Scientist: The surface in question is a largely hydrophobic patch of helices and loops on a tetratricopeptide repeat protein from Paracoccus fistulariae. The binder is a nanobody, numbered sequentially along its chain rather than by an antibody scheme.

The target, possibly one domain of the protein, is: MQVFSETGCAHGNVISCSDEGMLIIAGLNPDGDLQRAVTLVQQGCDRDYARACTNLGYLHFTGTAVSQSPEKAASYYRRGCDGGSAAGCRNLGLMVAQGDVPQKGLPSVDELLDRACDLGDVTAC

The starting nanobody is: DVQLVESGGGLVQPGGSLRLSCAASESISRFSAMAWYRQGPGEQRELVAVIFPGIPPLYADSVKGRFTISRDNAKNMVYLLMSNLRPEDTAVYYCNRVNSKPWGQGTQVTVSS

A model of the two together, with the target as the first chain:
């Protein structure tokens, strides 16, 4: 299995590998292995790197490289939010506000936006 | 279907700067990833930069540190600020949503010494 980056990903940096996965998915390499790309992002999220979880949420929300699933997207955004991703919190809040997923078991929209604000997203304040 | 119009290309000397613009015909979802691609003479189209919701922008290694992608959702615009341009940056530049068709006509950037 080839690692595409000679930087942090080649040296086992899970965040660098997640970023490489997103570049493959964005179509940087038409010969790129989309399954490997998703695996790299998943591995970052499995290590509780909040940015990787937010990225994985994005992939499931849009159906990019994986089947679209609002339920999976909300779950991964929640993990990103809980891990300190302001964007994860904001994106989950927007999904709930727009009815993409039921609010049951999730924080309220206000709680999610307040957390995004606390995490540095001043547009959520 | 969103129509995308690229502009801002031109002839520039090595070391110069250009700002490319991408205008969308209708609102771009704040959850959509937007990207710039380029195609040099005799080459396949390659990703240059992408701006995803919820993460910092990502860049191809060949342009890191020289190019900056940004978006203005209120104006339905995506930008590519290119600095320290090199002859190998010569290409037609296209913007698009990630994994979307069709392509616009692009904007030509020519860097010649």
């Amino acid at each position: 299995m080839q690692v595409f980056s000679e930087t942090g990903c080649a040296h086992g940096n899970v965040i660098s590998c997640s970023d490489e996965g997103m570049l493959i998915i964005a179509g940087l390499n038409p010969d790129g292995d989309l399954q490997r790309a998703v695996t790299l992002v998943q591995q970052g999220c499995d290590r509780d790197y909040a940015r990787a979880c937010t990225n994985l949420g994005y992939l499931h929300f849009t159906g990019t490289a994986v089947s679209q699933s609002p339920e999976k997207a909300a779950s991964y955004y929640r993990r990103g939010c809980d891990g300190g991703s302001a964007a994860g919190c904001r994106n989950l809040g927007l999904m709930v506000a727009q009815g993409d997923v039921p609010q049951k078991g999730l924080p309220s929209v206000d709680e999610l936006l307040d957390r995004a604000c606390d995490l540095g997203d001043v547009t959520a304040c | 279907d969103v129509q995308l119009v690229e502009s801002g290309g031109g002839l520039v000397q090595p070391g110069g700067s250009l700002r490319l613009s991408c205008a969308a015909s209708e609102s771009i979802s704040r959850f959509s990833a937007m990207a710039w691609y380029r195609q040099g003479p005799g080459e396949q189209r390659e990703l240059v930069a992408v701006i995803f919701p919820g993460i910092p922008p990502l860049y191809a290694d060949s342009v890191k540190g020289r190019f900056t992608i940004s978006r203005d959702n209120a104006k339905n615009m995506v930008y590519l600020l290119m600095s320290n341009l090199r002859p190998e940056d010569t290409a037609v530049y296209y913007c698009n949503r990630v994994n979307s068709k069709p392509w616009g006509q692009g904007t030509q950037v020519t860097v010649s010494s």

Colleague: All structures and outcomes here come from a model's predictions, with nothing measured in a lab. Each design is compared with the parent sequence, the best so far. At the outset, the model cannot place the nanobody with confidence.

Scientist: What does changing the binder's phenylalanine 52 to leucine do, in CDR2?

Colleague: Predicted binding is reduced. Leucine is a smaller hydrophobic group with no ring, but neither version docks reliably, so contacts cannot explain the result.

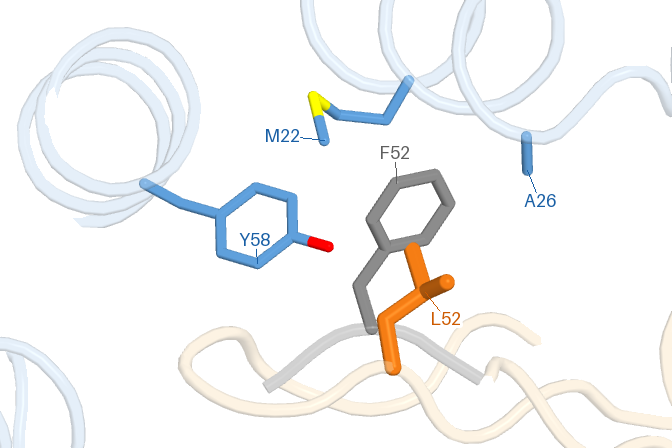
Phenylalanine 52 to leucine near target Met22, Ala26 and Tyr58, with the old side chain gray, the new one orange and target residues blue. Dashes in these pictures mark polar contacts in a single prediction; the discussion ignores those that don't recur across predictions.

Scientist: And phenylalanine 52 to glutamine, with leucine 58 to glutamate?

Colleague: Predicted affinity decreases. Two hydrophobic CDR2 side chains become polar, which may suit an oily patch poorly, though the placement remains uncertain.

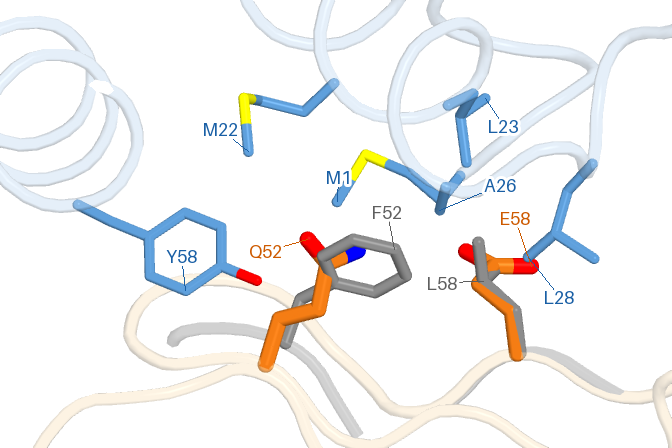
Phenylalanine 52 to glutamine and leucine 58 to glutamate near target Met22, Leu23 and Tyr58, with the old binder overlaid on the new pose.

Scientist: What about leucine 58 to histidine alone?

Colleague: That design is less likely to bind, by the model. Histidine is more polar than leucine, but there is still no dependable structure to interpret.

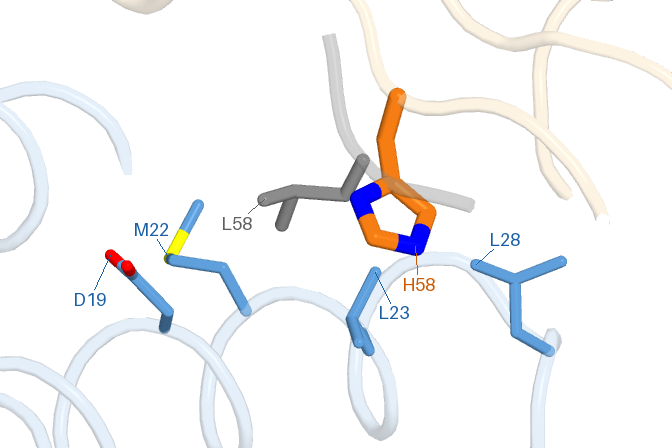
Leucine 58 to histidine near target Asp19, Met22 and Leu23.

Scientist: How about alanine 33 to proline in CDR1, with valine 98 to serine in CDR3?

Colleague: The modelled interface improves, and this becomes the parent sequence. A credible pose appears, with Pro33 grazing target Tyr58 and Ser98 making no consistent contact. Proline may stiffen its loop, but this design cannot separate the two changes.

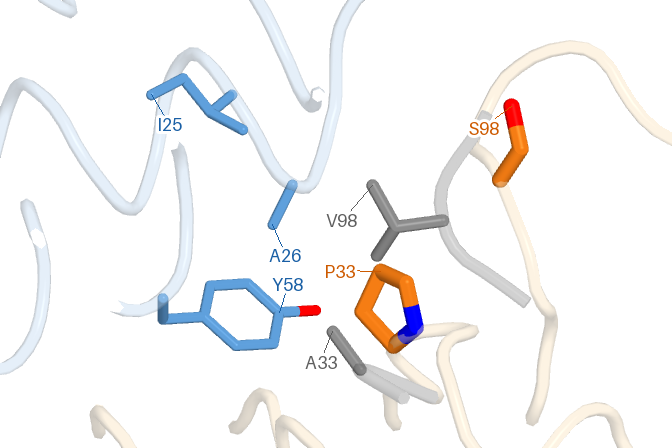
Alanine 33 to proline and valine 98 to serine near target Ile25, Ala26 and Tyr58.

Scientist: Suppose we change phenylalanine 31 to tyrosine in CDR1, and glycine 54 to aspartate in CDR2.

Colleague: The pair is predicted to diminish binding. Tyr31 keeps a backbone hydrogen bond to target Tyr58 but loses phenylalanine's packing against Phe61 and Thr62. Asp54 gives up glycine's backbone hydrogen bonds to target Arg90 and Asn91. Either loss could matter.

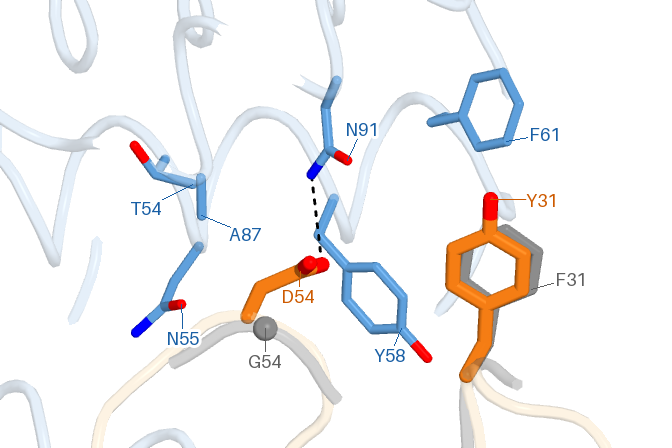
Phenylalanine 31 to tyrosine and glycine 54 to aspartate near target Tyr58, Phe61 and Asn91, with the old binder overlaid on the new pose.

Scientist: And phenylalanine 31 to serine, with glycine 54 to lysine?

Colleague: Predicted affinity decreases. Ser31 only brushes target Tyr58, presumably too small to replace the ring, and Lys54 keeps the bond to Asn91 but not Arg90. New contacts from binder Leu47 and Asn99 evidently do not compensate.

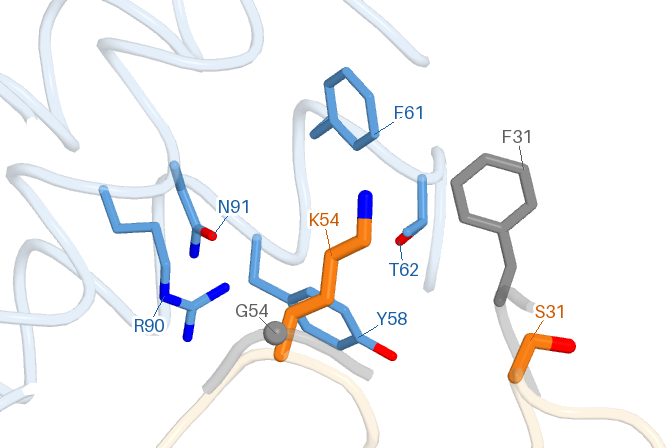
Phenylalanine 31 to serine and glycine 54 to lysine near target Tyr58, Phe61 and Asn91.

Scientist: What happens with proline 53 to glycine in CDR2, and asparagine 99 to leucine in CDR3?

Colleague: Predicted binding is improved, so both carry forward. Where asparagine hardly reached target Gly27, Leu99 forms a backbone-to-backbone hydrogen bond with it and rests against Leu28, Asn29 and Pro30. Binder Tyr37, Leu47 and Val50 also gain contacts, while Gly53 has less contact with target Tyr58 than proline had. Leucine covering the target loop is a plausible cause, but is not isolated.

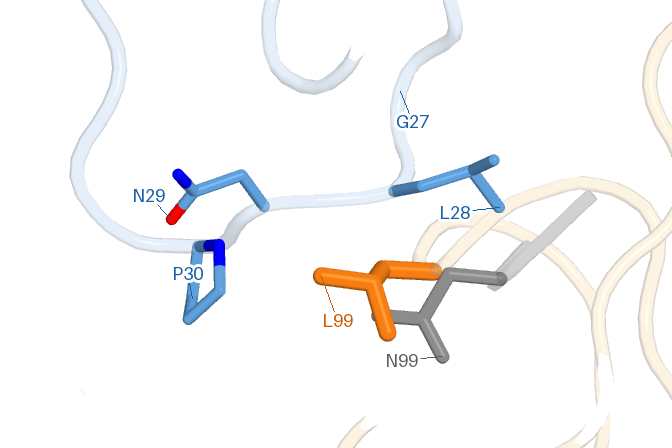
Asparagine 99 to leucine near target Gly27, Leu28, Asn29 and Pro30.

Scientist: How do glycine 54 to leucine and proline 56 to glycine fare?

Colleague: The modelled interface deteriorates sharply. Leu54 keeps the Asn91 bond and adds packing on target Tyr58 and Phe61, while Gly56 trades proline's contact with Ala87 for a backbone bond to Arg51. But binder Phe31 loses Phe61 and Thr62, and Phe52 loses Met22. The altered CDR2 may displace those rings.

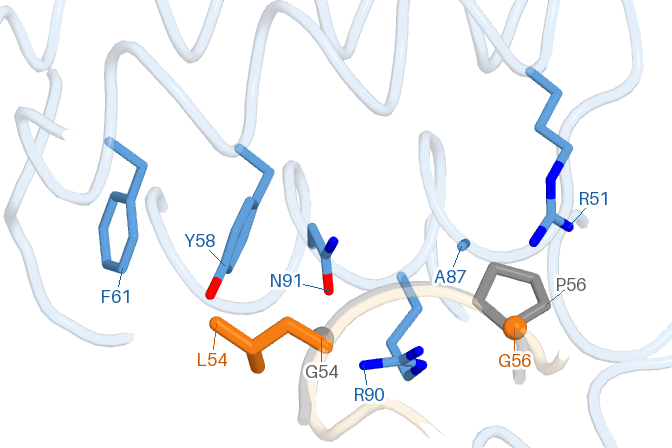
Glycine 54 to leucine and proline 56 to glycine near target Arg51, Tyr58, Phe61 and Asn91.

Scientist: What about serine 98 to valine, restoring the original residue?

Colleague: Predicted affinity increases, giving a new parent sequence. Serine only skimmed the target, whereas valine sits against Ile25 and Ala26, hydrophobic partners that probably suit it better. The pose shifts: binder Phe31 exchanges target Thr62 for Leu94, Pro33 moves from Ala26 onto Tyr58, and Tyr37 hydrogen bonds to the Ala26 backbone. In hindsight, proline probably drove the earlier paired gain.

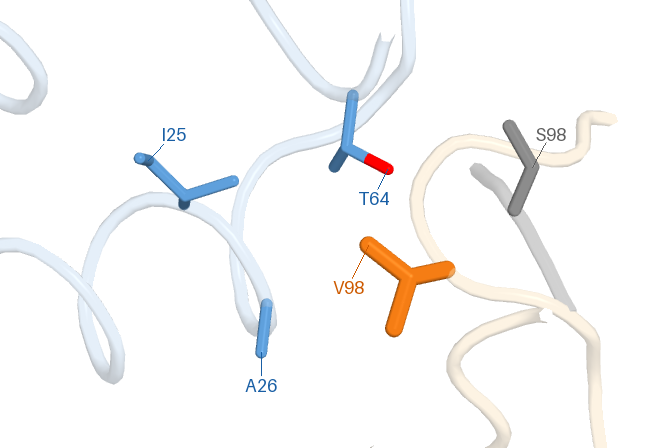
Serine 98 to valine near target Ile25 and Ala26, with the old binder overlaid on the new pose.

Scientist: And phenylalanine 52 to methionine, with valine 98 to leucine?

Colleague: Predicted binding is greatly reduced. Phe52 lies against target Met22 and Tyr58 in the parent sequence, and Val98 against Ile25 and Ala26, but this design has no reliable placement. Both replacements are hydrophobic, so shape seems to matter at one or both sites.

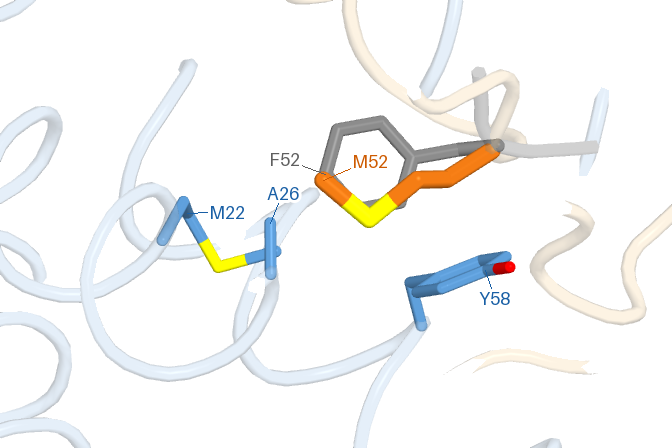
Phenylalanine 52 to methionine near target Met22, Ala26 and Tyr58.

Scientist: What of valine 50 to tryptophan in CDR2, with leucine 99 to glutamine?

Colleague: That design is far less likely to bind, by the model, and no longer docks convincingly. Tryptophan may be too large where valine meets target Ala26. Glutamine may be too polar for leucine's place among Leu28, Pro30, Leu34 and Ala65.

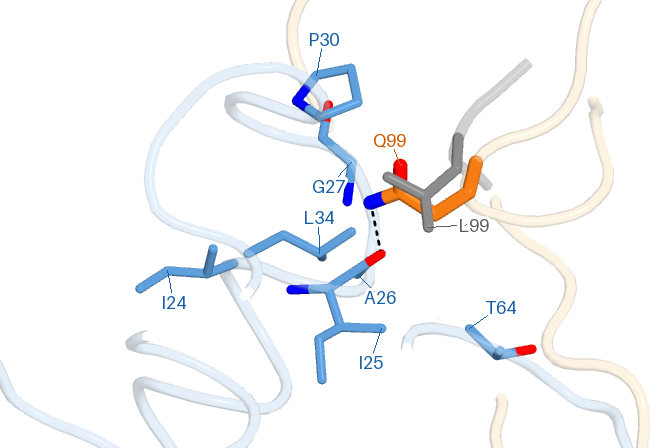
Leucine 99 to glutamine near target Pro30, Leu34 and Thr64.

Scientist: How does serine 100 to phenylalanine do, in CDR3?

Colleague: It is predicted to diminish binding. Both residues make only glancing contact with target Pro30, so the ring adds no packing, and the contacts leave the decline unexplained.

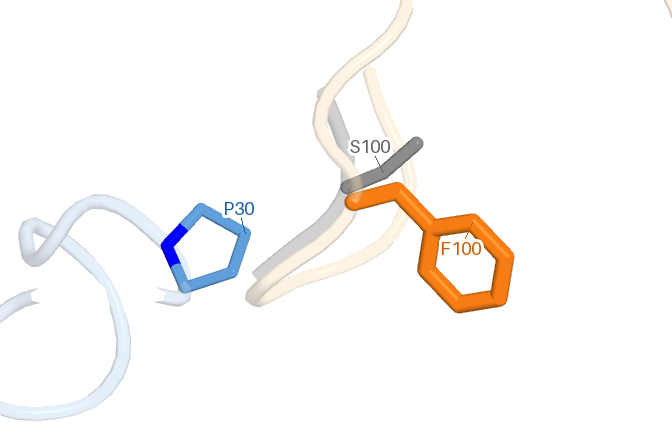
Serine 100 to phenylalanine near target Pro30.

Scientist: And its neighbour, lysine 101 to glutamate?

Colleague: Predicted binding is essentially unchanged, and the parent sequence keeps lysine. Glutamate still leans on target Pro30 but loses the salt bridge to Asp31. Elsewhere, binder Gly54 gains a bond to Arg90 and Phe31 loses Leu94. The salt bridge appears dispensable.

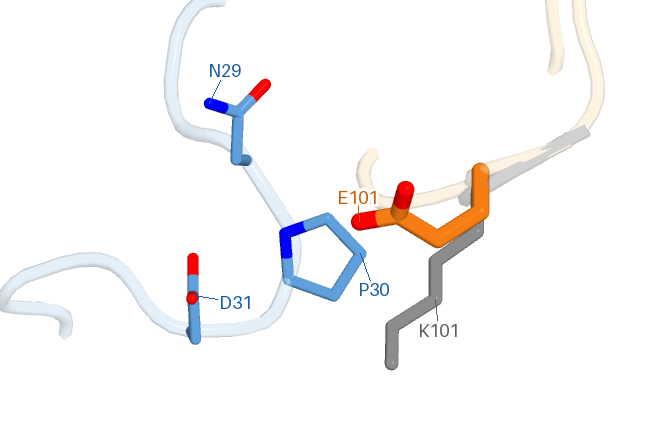
Lysine 101 to glutamate near target Asn29, Pro30 and Asp31.

Scientist: Suppose we change glycine 53 to glutamate and leucine 58 to phenylalanine.

Colleague: Predicted affinity decreases steeply. Phe58 covers target Asp19, Met22 and Leu23 just as leucine does, and Glu53 adds only a light touch on Asn91. Farther away, binder Phe31 loses Leu94 and Leu99 loses Ala65. The extra bulk may unseat the nanobody, though the contacts change little for such a drop.

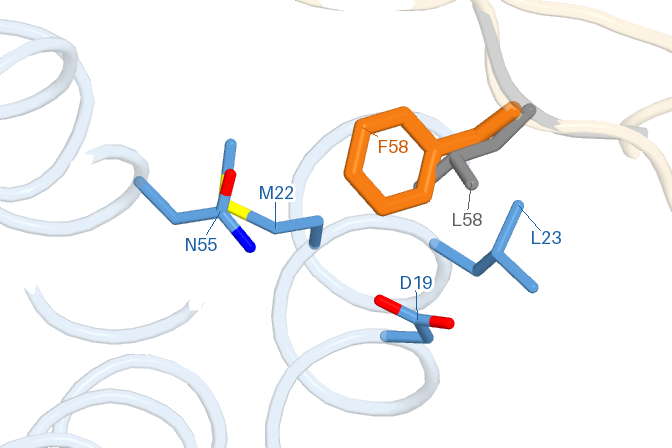
Leucine 58 to phenylalanine near target Asp19, Met22 and Leu23.

Scientist: What about proline 33 to tyrosine, with glycine 53 to valine?

Colleague: The modelled interface deteriorates badly, leaving no trustworthy pose. Both original residues are compact and sit by target Tyr58, so larger ones could crowd it or reshape the loops.

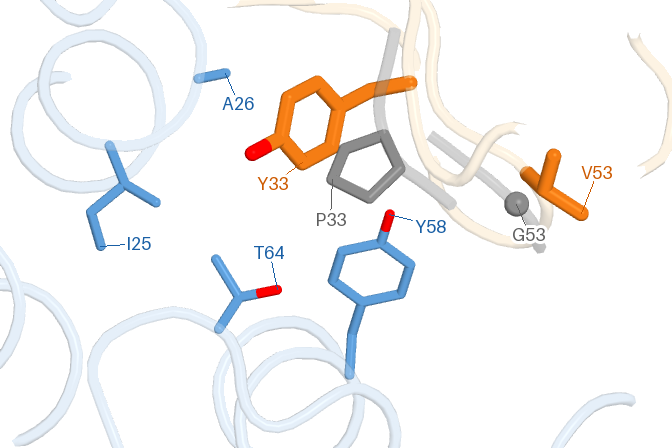
Proline 33 to tyrosine and glycine 53 to valine near target Ile25, Ala26 and Tyr58.

Scientist: And phenylalanine 52 to isoleucine, with leucine 99 to phenylalanine?

Colleague: These are predicted to diminish binding severely, and the placement becomes uncertain. A ring leaves the site by target Met22 and Tyr58, and another replaces leucine by Leu28 and Leu34. Either could be a poor fit.

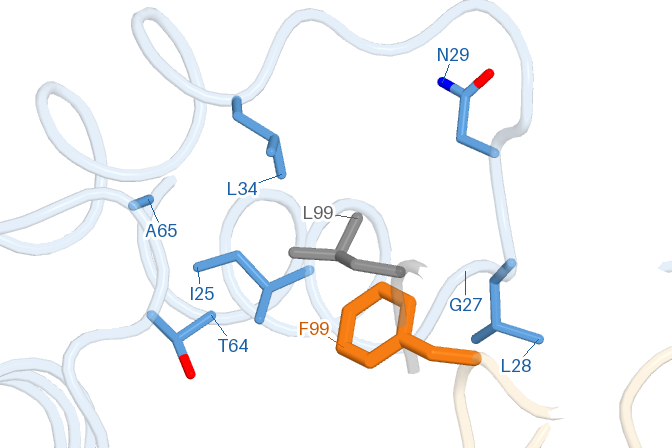
Leucine 99 to phenylalanine near target Leu28, Leu34 and Ala65.

Scientist: What does phenylalanine 52 to alanine do by itself?

Colleague: Predicted binding is reduced dramatically, and the model cannot settle on a pose. This isolates position 52: the ring's packing against target Met22 and Tyr58 appears to anchor the interface, consistent with every other replacement there faring worse.

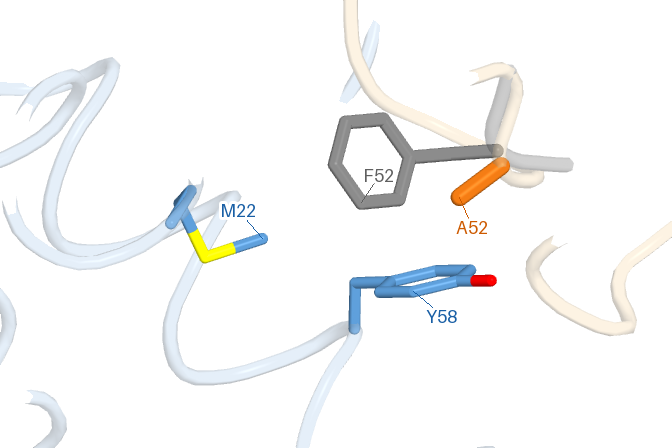
Phenylalanine 52 to alanine near target Met22 and Tyr58, with the variant overlaid on the earlier pose.

Scientist: How about proline 33 to lysine, with leucine 58 to tyrosine?

Colleague: The design is much less likely to bind, by the model, with no dependable docking. Lysine puts a long, charged chain where proline meets target Tyr58, and tyrosine enlarges the group beside Met22 and Leu23. Their effects cannot be separated.

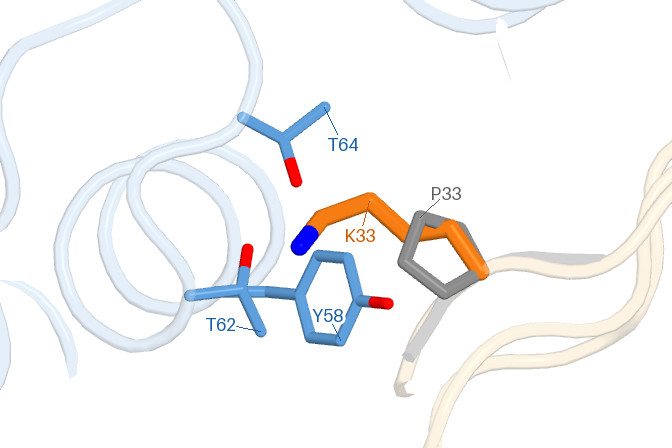
Proline 33 to lysine near target Tyr58, Thr62 and Thr64, with the variant overlaid on the earlier pose.

Scientist: Which design comes out best overall?

Colleague: The one carrying alanine 33 to proline, proline 53 to glycine and asparagine 99 to leucine. It is far more likely to bind than the start, by the model, and its predicted interface is confident.

Its sequence is: DVQLVESGGGLVQPGGSLRLSCAASESISRFSPMAWYRQGPGEQRELVAVIFGGIPPLYADSVKGRFTISRDNAKNMVYLLMSNLRPEDTAVYYCNRVLSKPWGQGTQVTVSS

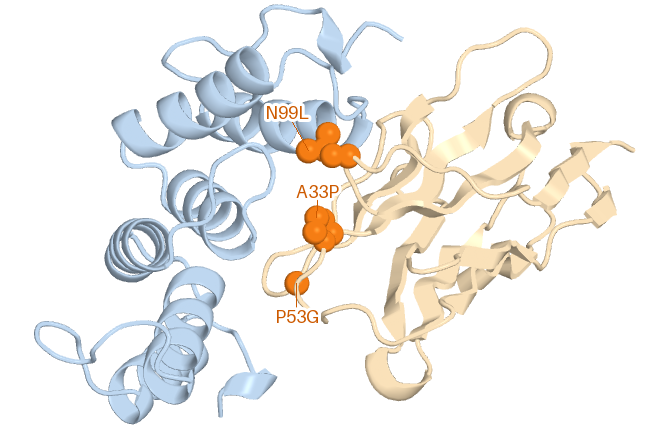
The whole final complex, with the target pale blue, the binder pale orange and side chains that differ from the start as orange spheres.

Scientist: So what does this target want from a binder?

Colleague: The predictions favor closely fitted hydrophobic side chains. The clearest cases are the binder's Phe52 against target Met22 and Tyr58, and Val98 against Ile25 and Ala26. With support mostly from paired changes, they also favor Phe31 on target Phe61 and Leu94, Leu58 on Met22 and Leu23, and Leu99 among Leu28, Pro30, Leu34 and Ala65. Compact Pro33, Gly53 and Gly54 suit the region around target Tyr58 and Asn91, while binder Tyr37, Leu47 and Val50 gather around Ala26.

The predictions argue against removing the ring at binder position 52, putting polar groups in place of those leucines, or adding bulk at positions 33, 50, 53, 54, 58 and 100. The charge at position 101 seems to matter little.